# A seminar walk through a thioesterase binder, swap by swap

The target is a thioesterase, with this sequence: MTDAAPANEKLLATAGALFVSFPHCVTLGMQYLGSVGRKPTLKVDWRDDLVGNPASGVLHGGVITSIVDTTSAIAVTAHMIELETIATLDLRIDYLKAATPGKAIYCTAECYRLASQIAFTRAVCYHDSPDDPIAHGVATFMRDSNPKPMLVEGAA

The binder at the outset has this sequence: SNLKFRQPMMLMKLIVKLVLADFTPQQIAKKILEKMEKEGIKVSPENAKEIREKAKKYEEEGDLQSFVQALLMIINKTLAEN

Predicted complex (target, then binder):
Amino acid sequence: MTDAAPANEKLLATAGALFVSFPHCVTLGMQYLGSVGRKPTLKVDWRDDLVGNPASGVLHGGVITSIVDTTSAIAVTAHMIELETIATLDLRIDYLKAATPGKAIYCTAECYRLASQIAFTRAVCYHDSPDDPIAHGVATFMRDSNPKPMLVEGAA
Amino acid sequence: SNLKFRQPMMLMKLIVKLVLADFTPQQIAKKILEKMEKEGIKVSPENAKEIREKAKKYEEEGDLQSFVQALLMIINKTLAEN
Repeated sequence: MTDAAPANEKLLATAGALFVSFPHCVTLGMQYLGSVGRKPTLKVDWRDDLVGNPASGVLHGGVITSIVDTTSAIAVTAHMIELETIATLDLRIDYLKAATPGKAIYCTAECYRLASQIAFTRAVCYHDSPDDPIAHGVATFMRDSNPKPMLVEGAA
Repeated sequence: SNLKFRQPMMLMKLIVKLVLADFTPQQIAKKILEKMEKEGIKVSPENAKEIREKAKKYEEEGDLQSFVQALLMIINKTLAEN
């Protein structure tokens, strides 16, 4: 049994469990590790079947992209009163160094601005500590408070 | 065609609303099964049984988040069968 949590913290924990249950997240083995200060952390263990380059043991190029996108999406929900549909508008990843074969990848993300239609996030990927990152990500997400703003006047 | 994405999100939103309203896993399972029936989603007897069994298990363990994860996995399996 957990202590009574604020509504946003309960929403964040529930969103974390839900997002990692999407088929592609299950395939990658994404694990929701909880959150501190509205900063969720996900983990993907290294596995042979996720290797993109068998000679080097380096994970498929999409693993970091996927964990950054998913962790960031979860971070956005920490600032909501109910789950909203969100869509990634832009995602940029600066790769600082190659991921080490055999080590798990962690990603911690934060929503640092929630505007009426756009959410802004930053994320760090690491093996051991966020202070020694392997990648940084920044993203923007469209919120569903106006799910079809450009189509409202001319769409069927 | 694109109903596949709308149905999971609709059900996820309901799960979140029920969690925030402090419904128990077994209450959530009942509401979700009722919602799927109302939406015309065919739930096999095996999947419905699994949802109810997971709800009972995780309610007894006090592990709401494991229940939510298991529930969505079974929902996605059910939707794929439709």

Every structure and every binding effect described here is computed, not measured; plausible as they are, they remain predictions.

1. The first design makes two swaps in the starting binder, which serves as the first running best: isoleucine 15 to valine and leucine 20 to asparagine. Both residues sit on helix 1. Ile15 only grazes the target's Leu18, while Leu20 rests against the target's Lys10 and Leu11. Assuming the binder acquires both swaps, the complex with the target is predicted to be less stable, so neither is kept. The model offers no trustworthy placement for the new side chains, so there are no new contacts to read. A likely factor is that asparagine puts a polar amide where a greasy leucine met Leu11, though the two swaps cannot be separated.

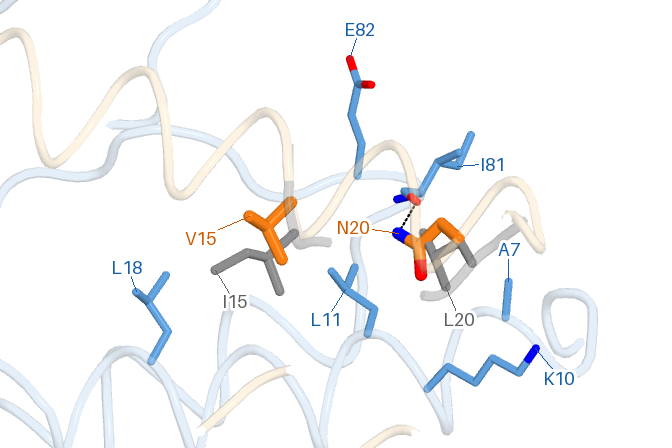
Leucine 20 to asparagine and isoleucine 15 to valine, with the old side chains in gray, the new ones in orange and target residues, including Lys10, Leu11 and Leu18, in blue. Throughout, dashed lines are the polar contacts of just the one model drawn; some don't hold up in repeat predictions, and the text doesn't count them.

2. From the same running best, the next design takes methionine 9 to leucine on helix 1 and glutamine 69 to threonine on helix 4. Met9 lies against the target's Leu83 and Thr85, in a loop. Gln69 uses its own backbone to hydrogen-bond with the target's Ser21. Once the two swaps are made, the interaction with the target is predicted to be undermined, and the running best stands. Again the interface is not modelled with confidence. Leucine is as greasy as methionine, so the cause may lie at 69, where threonine, branched close to the backbone, suits a helix less well. That is only a guess, since the pair was tested together.

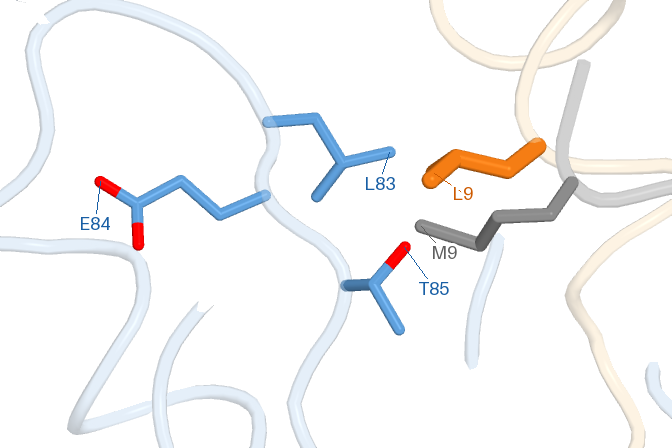
Methionine 9 to leucine, shown with target residues Leu83, Glu84 and Thr85.

3. Now three swaps arrive at once: methionine 12 to phenylalanine on helix 1, and glutamine 65 to threonine and glutamine 69 to lysine on helix 4. Met12 reaches the target's Leu18, Phe22 and Leu83. Gln65 sits on the target's Ala13, and its side chain hydrogen-bonds to the backbone of Thr14. Gln69 makes the backbone bond to Ser21. For this triple variant, affinity for the target is predicted to fall relative to the running best, and the swaps are dropped. The new contacts can't be trusted. Threonine is shorter than glutamine and may not reach as far, but nothing here singles out one swap.

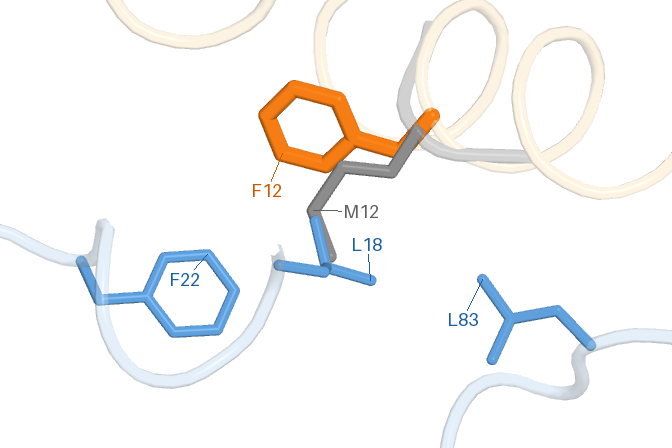
Methionine 12 to phenylalanine, shown with target residues Leu18, Phe22 and Leu83.

4. Here a single swap is made, glutamine 65 to leucine. As before, the glutamine touches target Ala13 and bonds through its side chain to the backbone of Thr14. With leucine in place, the complex is predicted to be more stable, and this design becomes the running best. Leu65 gives up the hydrogen bond but lies against both Ala13 and Ala17 of the target. Elsewhere, Met12 gains Phe19 and Asn76 gains Pro23, while Val16 loses Leu11. The likely reason is that a greasy side chain suits a patch lined with alanines.

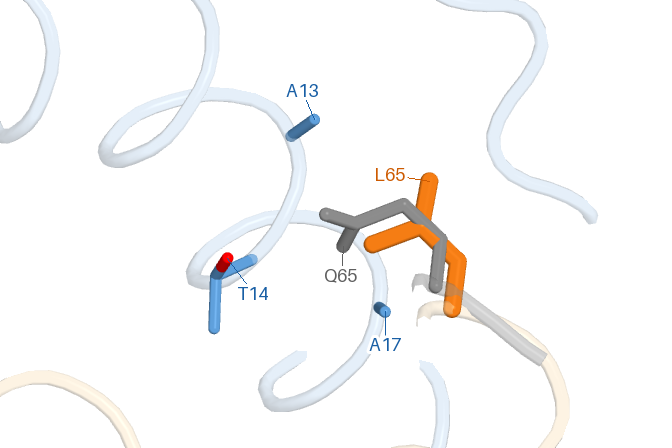
Glutamine 65 to leucine, shown with target residues Ala13, Thr14 and Ala17.

5. Building on Leu65, this design swaps methionine 12 to phenylalanine, methionine 73 to glutamate and asparagine 76 to histidine. Met12 touches the target's Leu18, Phe19, Phe22 and Leu83. On helix 4, Met73 meets Val26 and Asn76 meets Pro23. Once these swaps are made, the interaction with the target is predicted to be badly undermined, so none is carried forward. No reliable contacts emerge. Glutamate places a negative charge beside greasy Val26, which may contribute, but the three changes remain tangled.

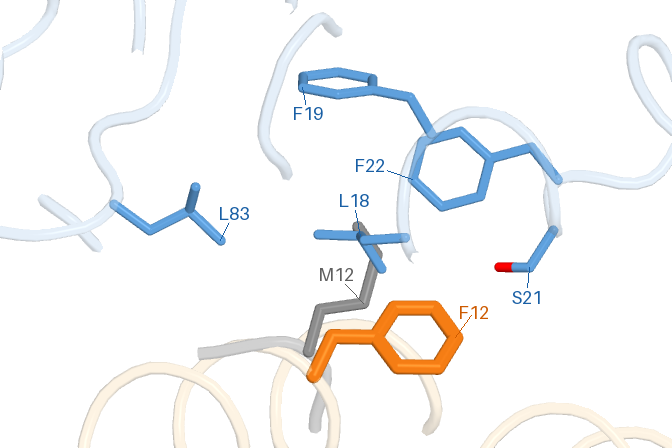
Methionine 12 to phenylalanine, shown with target residues Leu18, Phe19, Ser21, Phe22 and Leu83.

6. The next three swaps are leucine 3 to asparagine, leucine 65 back to glutamine, and asparagine 76 to histidine. Leu3, on helix 1, has no steady contact with the target. Leu65 covers Ala13 and Ala17, and Asn76 touches Pro23. For this variant, affinity for the target is expected to fall below that of the running best, which is retained. Gln65 now meets only Ala17, whereas His76 reaches both Phe22 and Pro23. Val16 and Leu20 also pick up Leu11 and Ala7. The loss at 65 fits the idea that this patch prefers a greasy side chain to an amide, though the swaps came together.

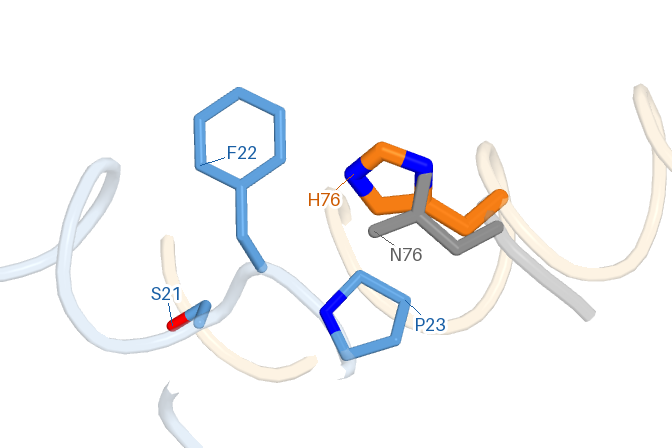
Asparagine 76 to histidine, shown with target residues Ser21, Phe22 and Pro23.

7. Methionine 12 to phenylalanine is now made alone. The methionine lies among the target's Leu18, Phe19, Phe22 and Leu83. Assuming the binder acquires this one swap, the complex is predicted to be much less stable, and Met12 stays. The model does not settle on a dependable interface, so the contacts offer no explanation. Both side chains are greasy, which suggests that shape matters: a flexible methionine may fit among these residues better than a rigid ring.

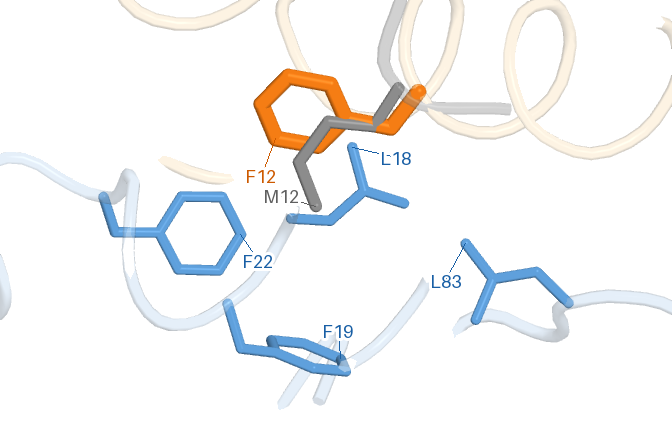
Methionine 12 to phenylalanine, shown with target residues Leu18, Phe19, Phe22 and Leu83.

8. Two swaps go into this design: proline 8 to leucine, near the start of helix 1, and asparagine 76 to histidine on helix 4. Pro8 has no steady contact with the target, and Asn76 touches Pro23. Once both are made, the interaction with the target is predicted to be strengthened, and the pair joins the running best. Leu8 now rests on the target's Phe22, His76 touches Phe22 and Pro23, and Leu72 gains Phe22 as well. Greasy and aromatic side chains gathering around a phenylalanine is a sensible reason, although the credit can't be divided between the two.

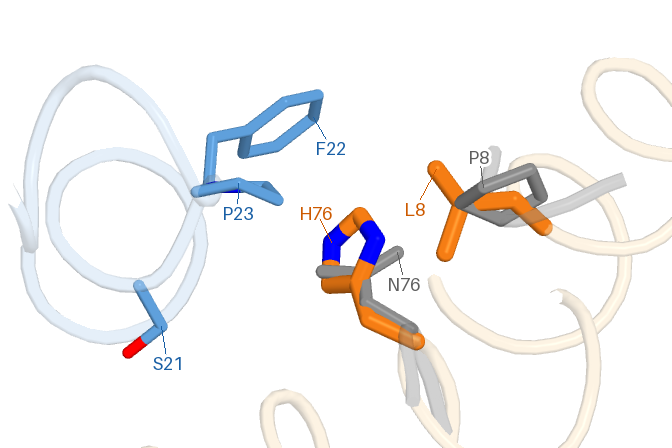
Asparagine 76 to histidine and proline 8 to leucine, shown with target residues Ser21, Phe22 and Pro23.

9. Three helix 4 positions change next: leucine 65 to phenylalanine, valine 68 to methionine and histidine 76 to tryptophan. Leu65 covers the target's Ala13 and Ala17, Val68 sits on Ala17 and Leu18, and His76 touches Phe22 and Pro23. For this variant, affinity for the target is predicted to fall far below the running best, and all three are discarded. Phe65 trades Ala13 for Tyr32, Met68 trades Leu18 for Thr14, and Trp76 loses Phe22. On helix 1, Lys13 and Val19 lose contacts with Leu83 and Lys10. Three larger side chains may simply crowd this face.

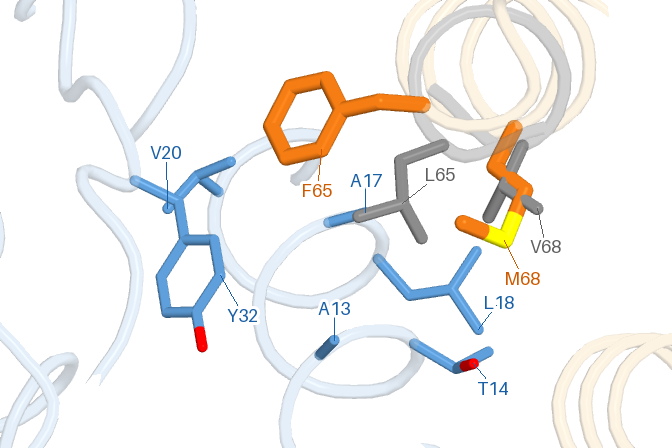
Leucine 65 to phenylalanine and valine 68 to methionine, shown with target residues including Ala13, Ala17, Leu18 and Tyr32.

10. This design pairs valine 16 to leucine on helix 1 with glutamine 69 to proline on helix 4. Val16 rests on the target's Leu83, and Gln69 on Ala17. With both swaps in place, the complex is predicted to be much less stable, so the running best is unchanged. Leu16 actually reaches more of the target, touching Leu11, Thr14 and Leu83, and Pro69 still meets Ala17. However, Leu65 loses Ala17 and Leu72 loses Phe22. Proline tends to break helices, which is a plausible reason for trouble on helix 4, but leucine 16 is not cleared.

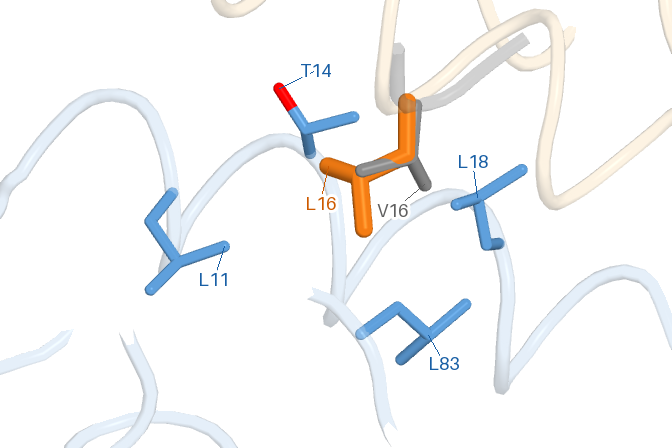
Valine 16 to leucine, shown with target residues Leu11, Thr14, Leu18 and Leu83.

11. The swaps here are lysine 13 to glutamate and leucine 20 to methionine, both on helix 1, and leucine 65 to phenylalanine on helix 4. Lys13 lies on the target's Leu83 and hydrogen-bonds to Thr85. Leu20 rests on Lys10 and Leu11, and Leu65 on Ala13 and Ala17. Once all three are made, the interaction with the target is predicted to be severely undermined, and they are set aside. Glu13 has no steady contact left, Met20 keeps both of its neighbours, and Phe65 meets Ala13 and Thr14. The reversed charge at 13, close to the target's own Glu84, is one likely cause among the three.

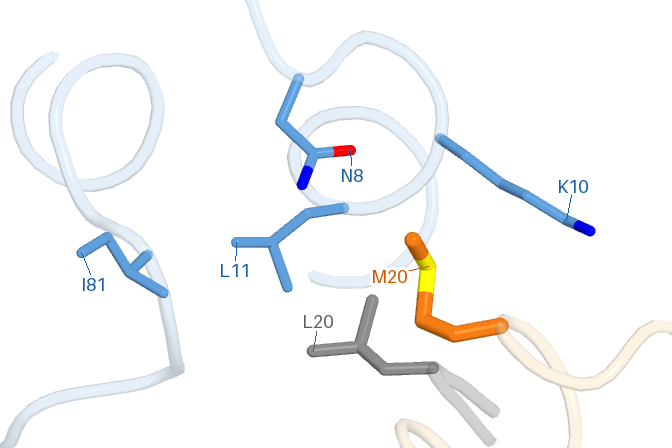
Leucine 20 to methionine, shown with target residues Asn8, Lys10, Leu11 and Ile81.

12. Methionine 12 to phenylalanine comes again as a lone swap, now alongside Leu8 and His76. Met12 touches the target's Leu18, Phe22 and Leu83. For the phenylalanine variant, affinity for the target is predicted to fall relative to the running best, so methionine remains. This time the contacts are readable: Phe12 meets Thr14, Ala15, Leu18 and Leu83, but not Phe22. Leu8 and Met9 gain Leu18, and Val16 gains Thr14. In exchange, Met9 loses Thr85, and Lys13 loses both Leu83 and its hydrogen bond to Thr85. The stiffer ring probably disturbs its neighbours.

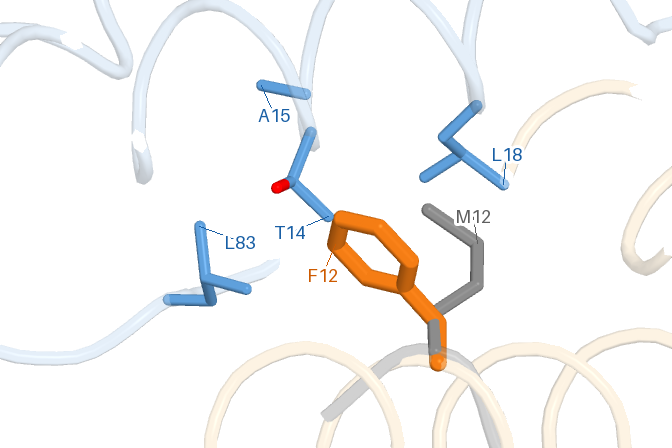
Methionine 12 to phenylalanine, with the old binder laid onto the new pose, shown with target residues Thr14, Ala15, Leu18 and Leu83.

13. Two neighbours at the end of helix 1 are trimmed: valine 19 to alanine and leucine 20 to alanine. Val19 touches the target's Lys10 and Thr14 and hydrogen-bonds to Lys10 through its own backbone. Leu20 rests on Lys10 and Leu11. Assuming the binder acquires both alanines, the complex is predicted to be much less stable, and the originals stay. Ala19 keeps only Thr14, and Ala20 merely brushes Asn8, Lys10 and Leu11. Gln69 gains contacts with Ala17 and Ser21, but that does not appear to compensate. Lost greasy bulk is the simplest explanation for the pair.

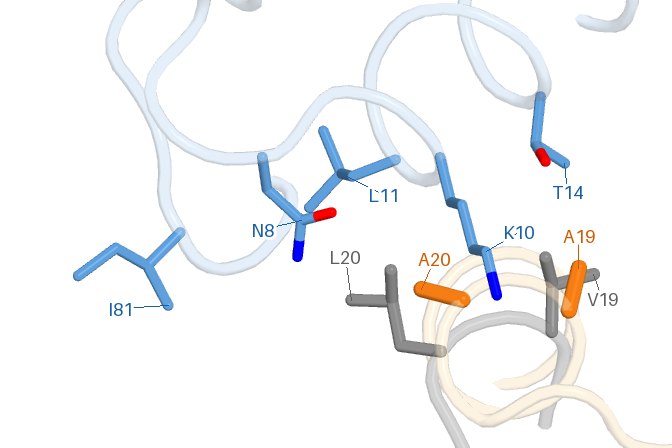
Leucine 20 to alanine and valine 19 to alanine, shown with target residues including Lys10, Leu11 and Thr14.

14. Methionine 12 to phenylalanine is now joined by lysine 13 to arginine. Met12 touches the target's Leu18, Phe22 and Leu83, while Lys13 lies on Leu83 and hydrogen-bonds to Thr85. Once the two are made, the interaction with the target is predicted to be undermined, and the running best holds. The binder shifts on the target. Phe12 meets Thr14, Leu18 and Leu83, and the side chain of Arg13 hydrogen-bonds to the backbone of Leu83. Met9 loses Thr85, and Val19 loses its backbone bond to Lys10. Arginine keeps the positive charge, so charge alone does not explain the drop.

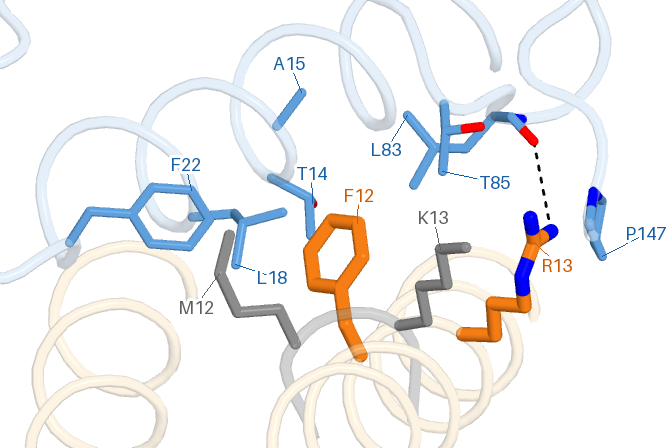
Methionine 12 to phenylalanine and lysine 13 to arginine, shown with target residues including Leu18, Phe22, Leu83 and Thr85.

15. A lone swap on helix 4 follows, methionine 73 to glutamate. The methionine sits against the target's Ser21 and Val26. For the glutamate variant, affinity for the target is predicted to fall relative to the running best, and Met73 is retained. Glu73 makes only slight contact with Ser21 and Val26, and Leu65 loses Ala17. A charged group beside a valine is a likely cost.

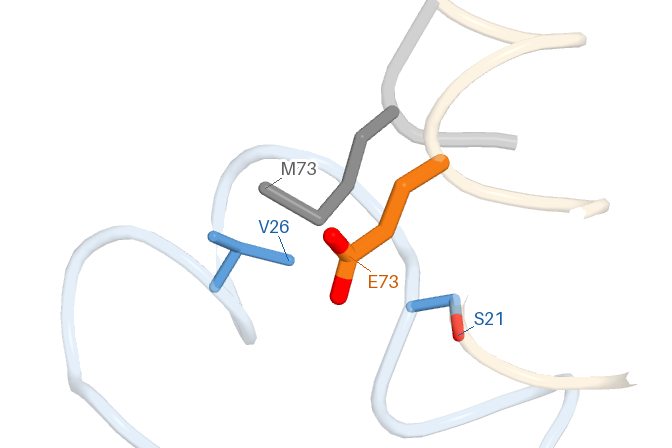
Methionine 73 to glutamate, shown with target residues Ser21 and Val26.

16. Next comes leucine 65 to glutamate, also alone. Leu65 rests on the target's Ala13 and Ala17. With glutamate there, the complex is predicted to be less stable, so leucine is kept. Glu65 stays only in loose touch with Ala13, Ala17 and Tyr32. Exchanging a greasy side chain for a charged one beside two alanines is the probable reason.

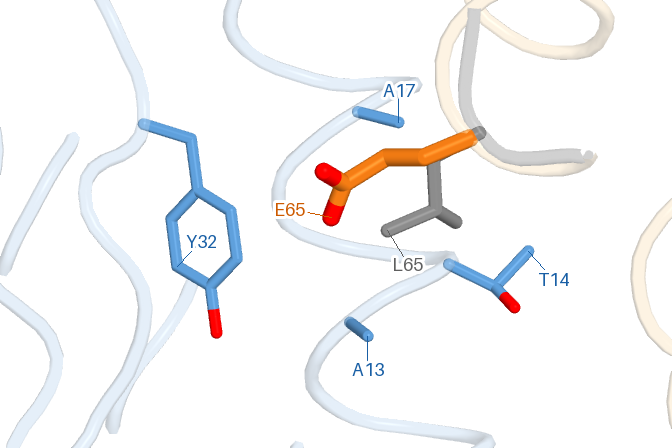
Leucine 65 to glutamate, shown with target residues Ala13, Thr14, Ala17 and Tyr32.

17. This design combines leucine 65 to glutamate and methionine 73 to glutamate with a further swap, leucine 72 to glycine. Leu65 covers the target's Ala13 and Ala17, Leu72 touches Leu18, Ser21 and Phe22, and Met73 sits on Ser21 and Val26. Once all three are made, the interaction with the target is predicted to be greatly strengthened, and the set enters the running best. Glu65 now rests on Ala13 and Tyr32, Glu73 holds Ser21 and Val26, and Val16 gains Thr14, while Gly72 hardly meets the target. These contacts do not explain so large a gain. Each glutamate alone was predicted to hurt, and glycine 72 was never tried alone, so the effect belongs to the combination.

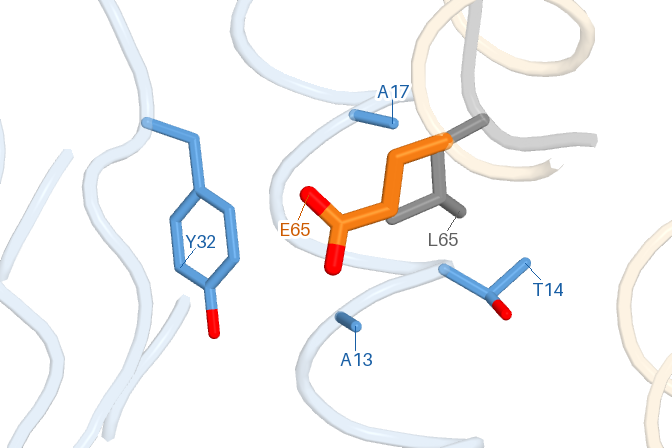
Leucine 65 to glutamate, shown with target residues Ala13, Thr14, Ala17 and Tyr32.

18. On top of that set, this design takes lysine 13 to phenylalanine and histidine 76 to aspartate. Lys13 rests on the target's Leu83, and His76 touches Phe22 and Pro23. For this variant, affinity for the target is predicted to fall far below the running best, and both swaps are rejected. The binder adopts a different pose, in which Phe13 touches Phe19, Phe22, Leu83, Thr85 and Ile86, while Asp76 keeps only Pro23. Extra contacts for one ring evidently don't guarantee a better prediction. Aspartate's charge suits Phe22 poorly, which may contribute.

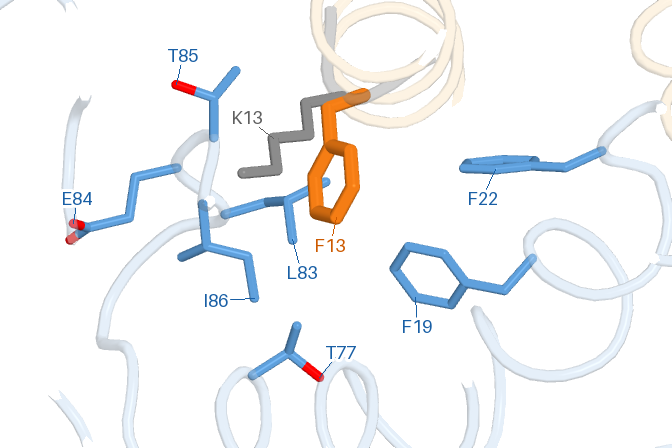
Lysine 13 to phenylalanine, with the old binder laid onto the new pose, shown with target residues including Phe19, Phe22, Leu83 and Ile86.

The best design overall is therefore the seventeenth, predicted to bind far better than the starting binder. It carries leucine 8, glutamate 65, glycine 72, glutamate 73 and histidine 76, and its sequence is: SNLKFRQLMMLMKLIVKLVLADFTPQQIAKKILEKMEKEGIKVSPENAKEIREKAKKYEEEGDLESFVQALGEIIHKTLAEN

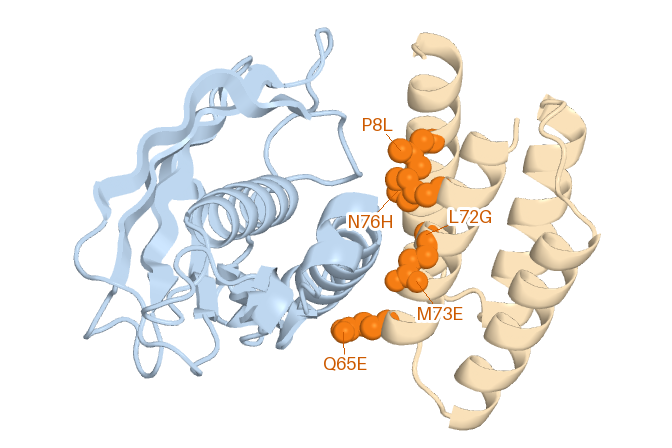
The whole final complex, with the target in pale blue, the binder in pale orange and the side chains that differ from the start as orange spheres.

So what does this target want from a binder? The predictions favor two helices lying across the target's surface from Lys10 to Val26, with helix 1 also reaching the loop around Leu83 and Thr85.

On helix 1, they favor greasy side chains that fit without crowding. Methionine 12 is the clearest case: phenylalanine there is predicted to do worse every time, including twice alone. Leucine 20 meets Lys10 and Leu11, and asparagine, methionine and alanine all appear in weaker designs, though never alone. Lysine 13 looks worth keeping, but its replacements also came with other swaps. Asp22 forms a salt bridge with the target's Lys10 and was never varied, so its value is untested.

On helix 4, a histidine at 76 beside Phe22 and Pro23, together with leucine 8, is favored as a pair. Tryptophan or aspartate at 76 appears only in poorer combinations. Position 65 depends on its surroundings: leucine improves on glutamine by itself, and glutamate pays off only alongside glycine 72 and glutamate 73. Those three are best treated as one package.

What to avoid, on these predictions, is a ring at position 12, a lone acid at 65 or 73 while leucine 72 remains, and, more tentatively, proline at 69 or small side chains at 19 and 20. Above all, a longer list of contacts is not in itself a sign of a better binder.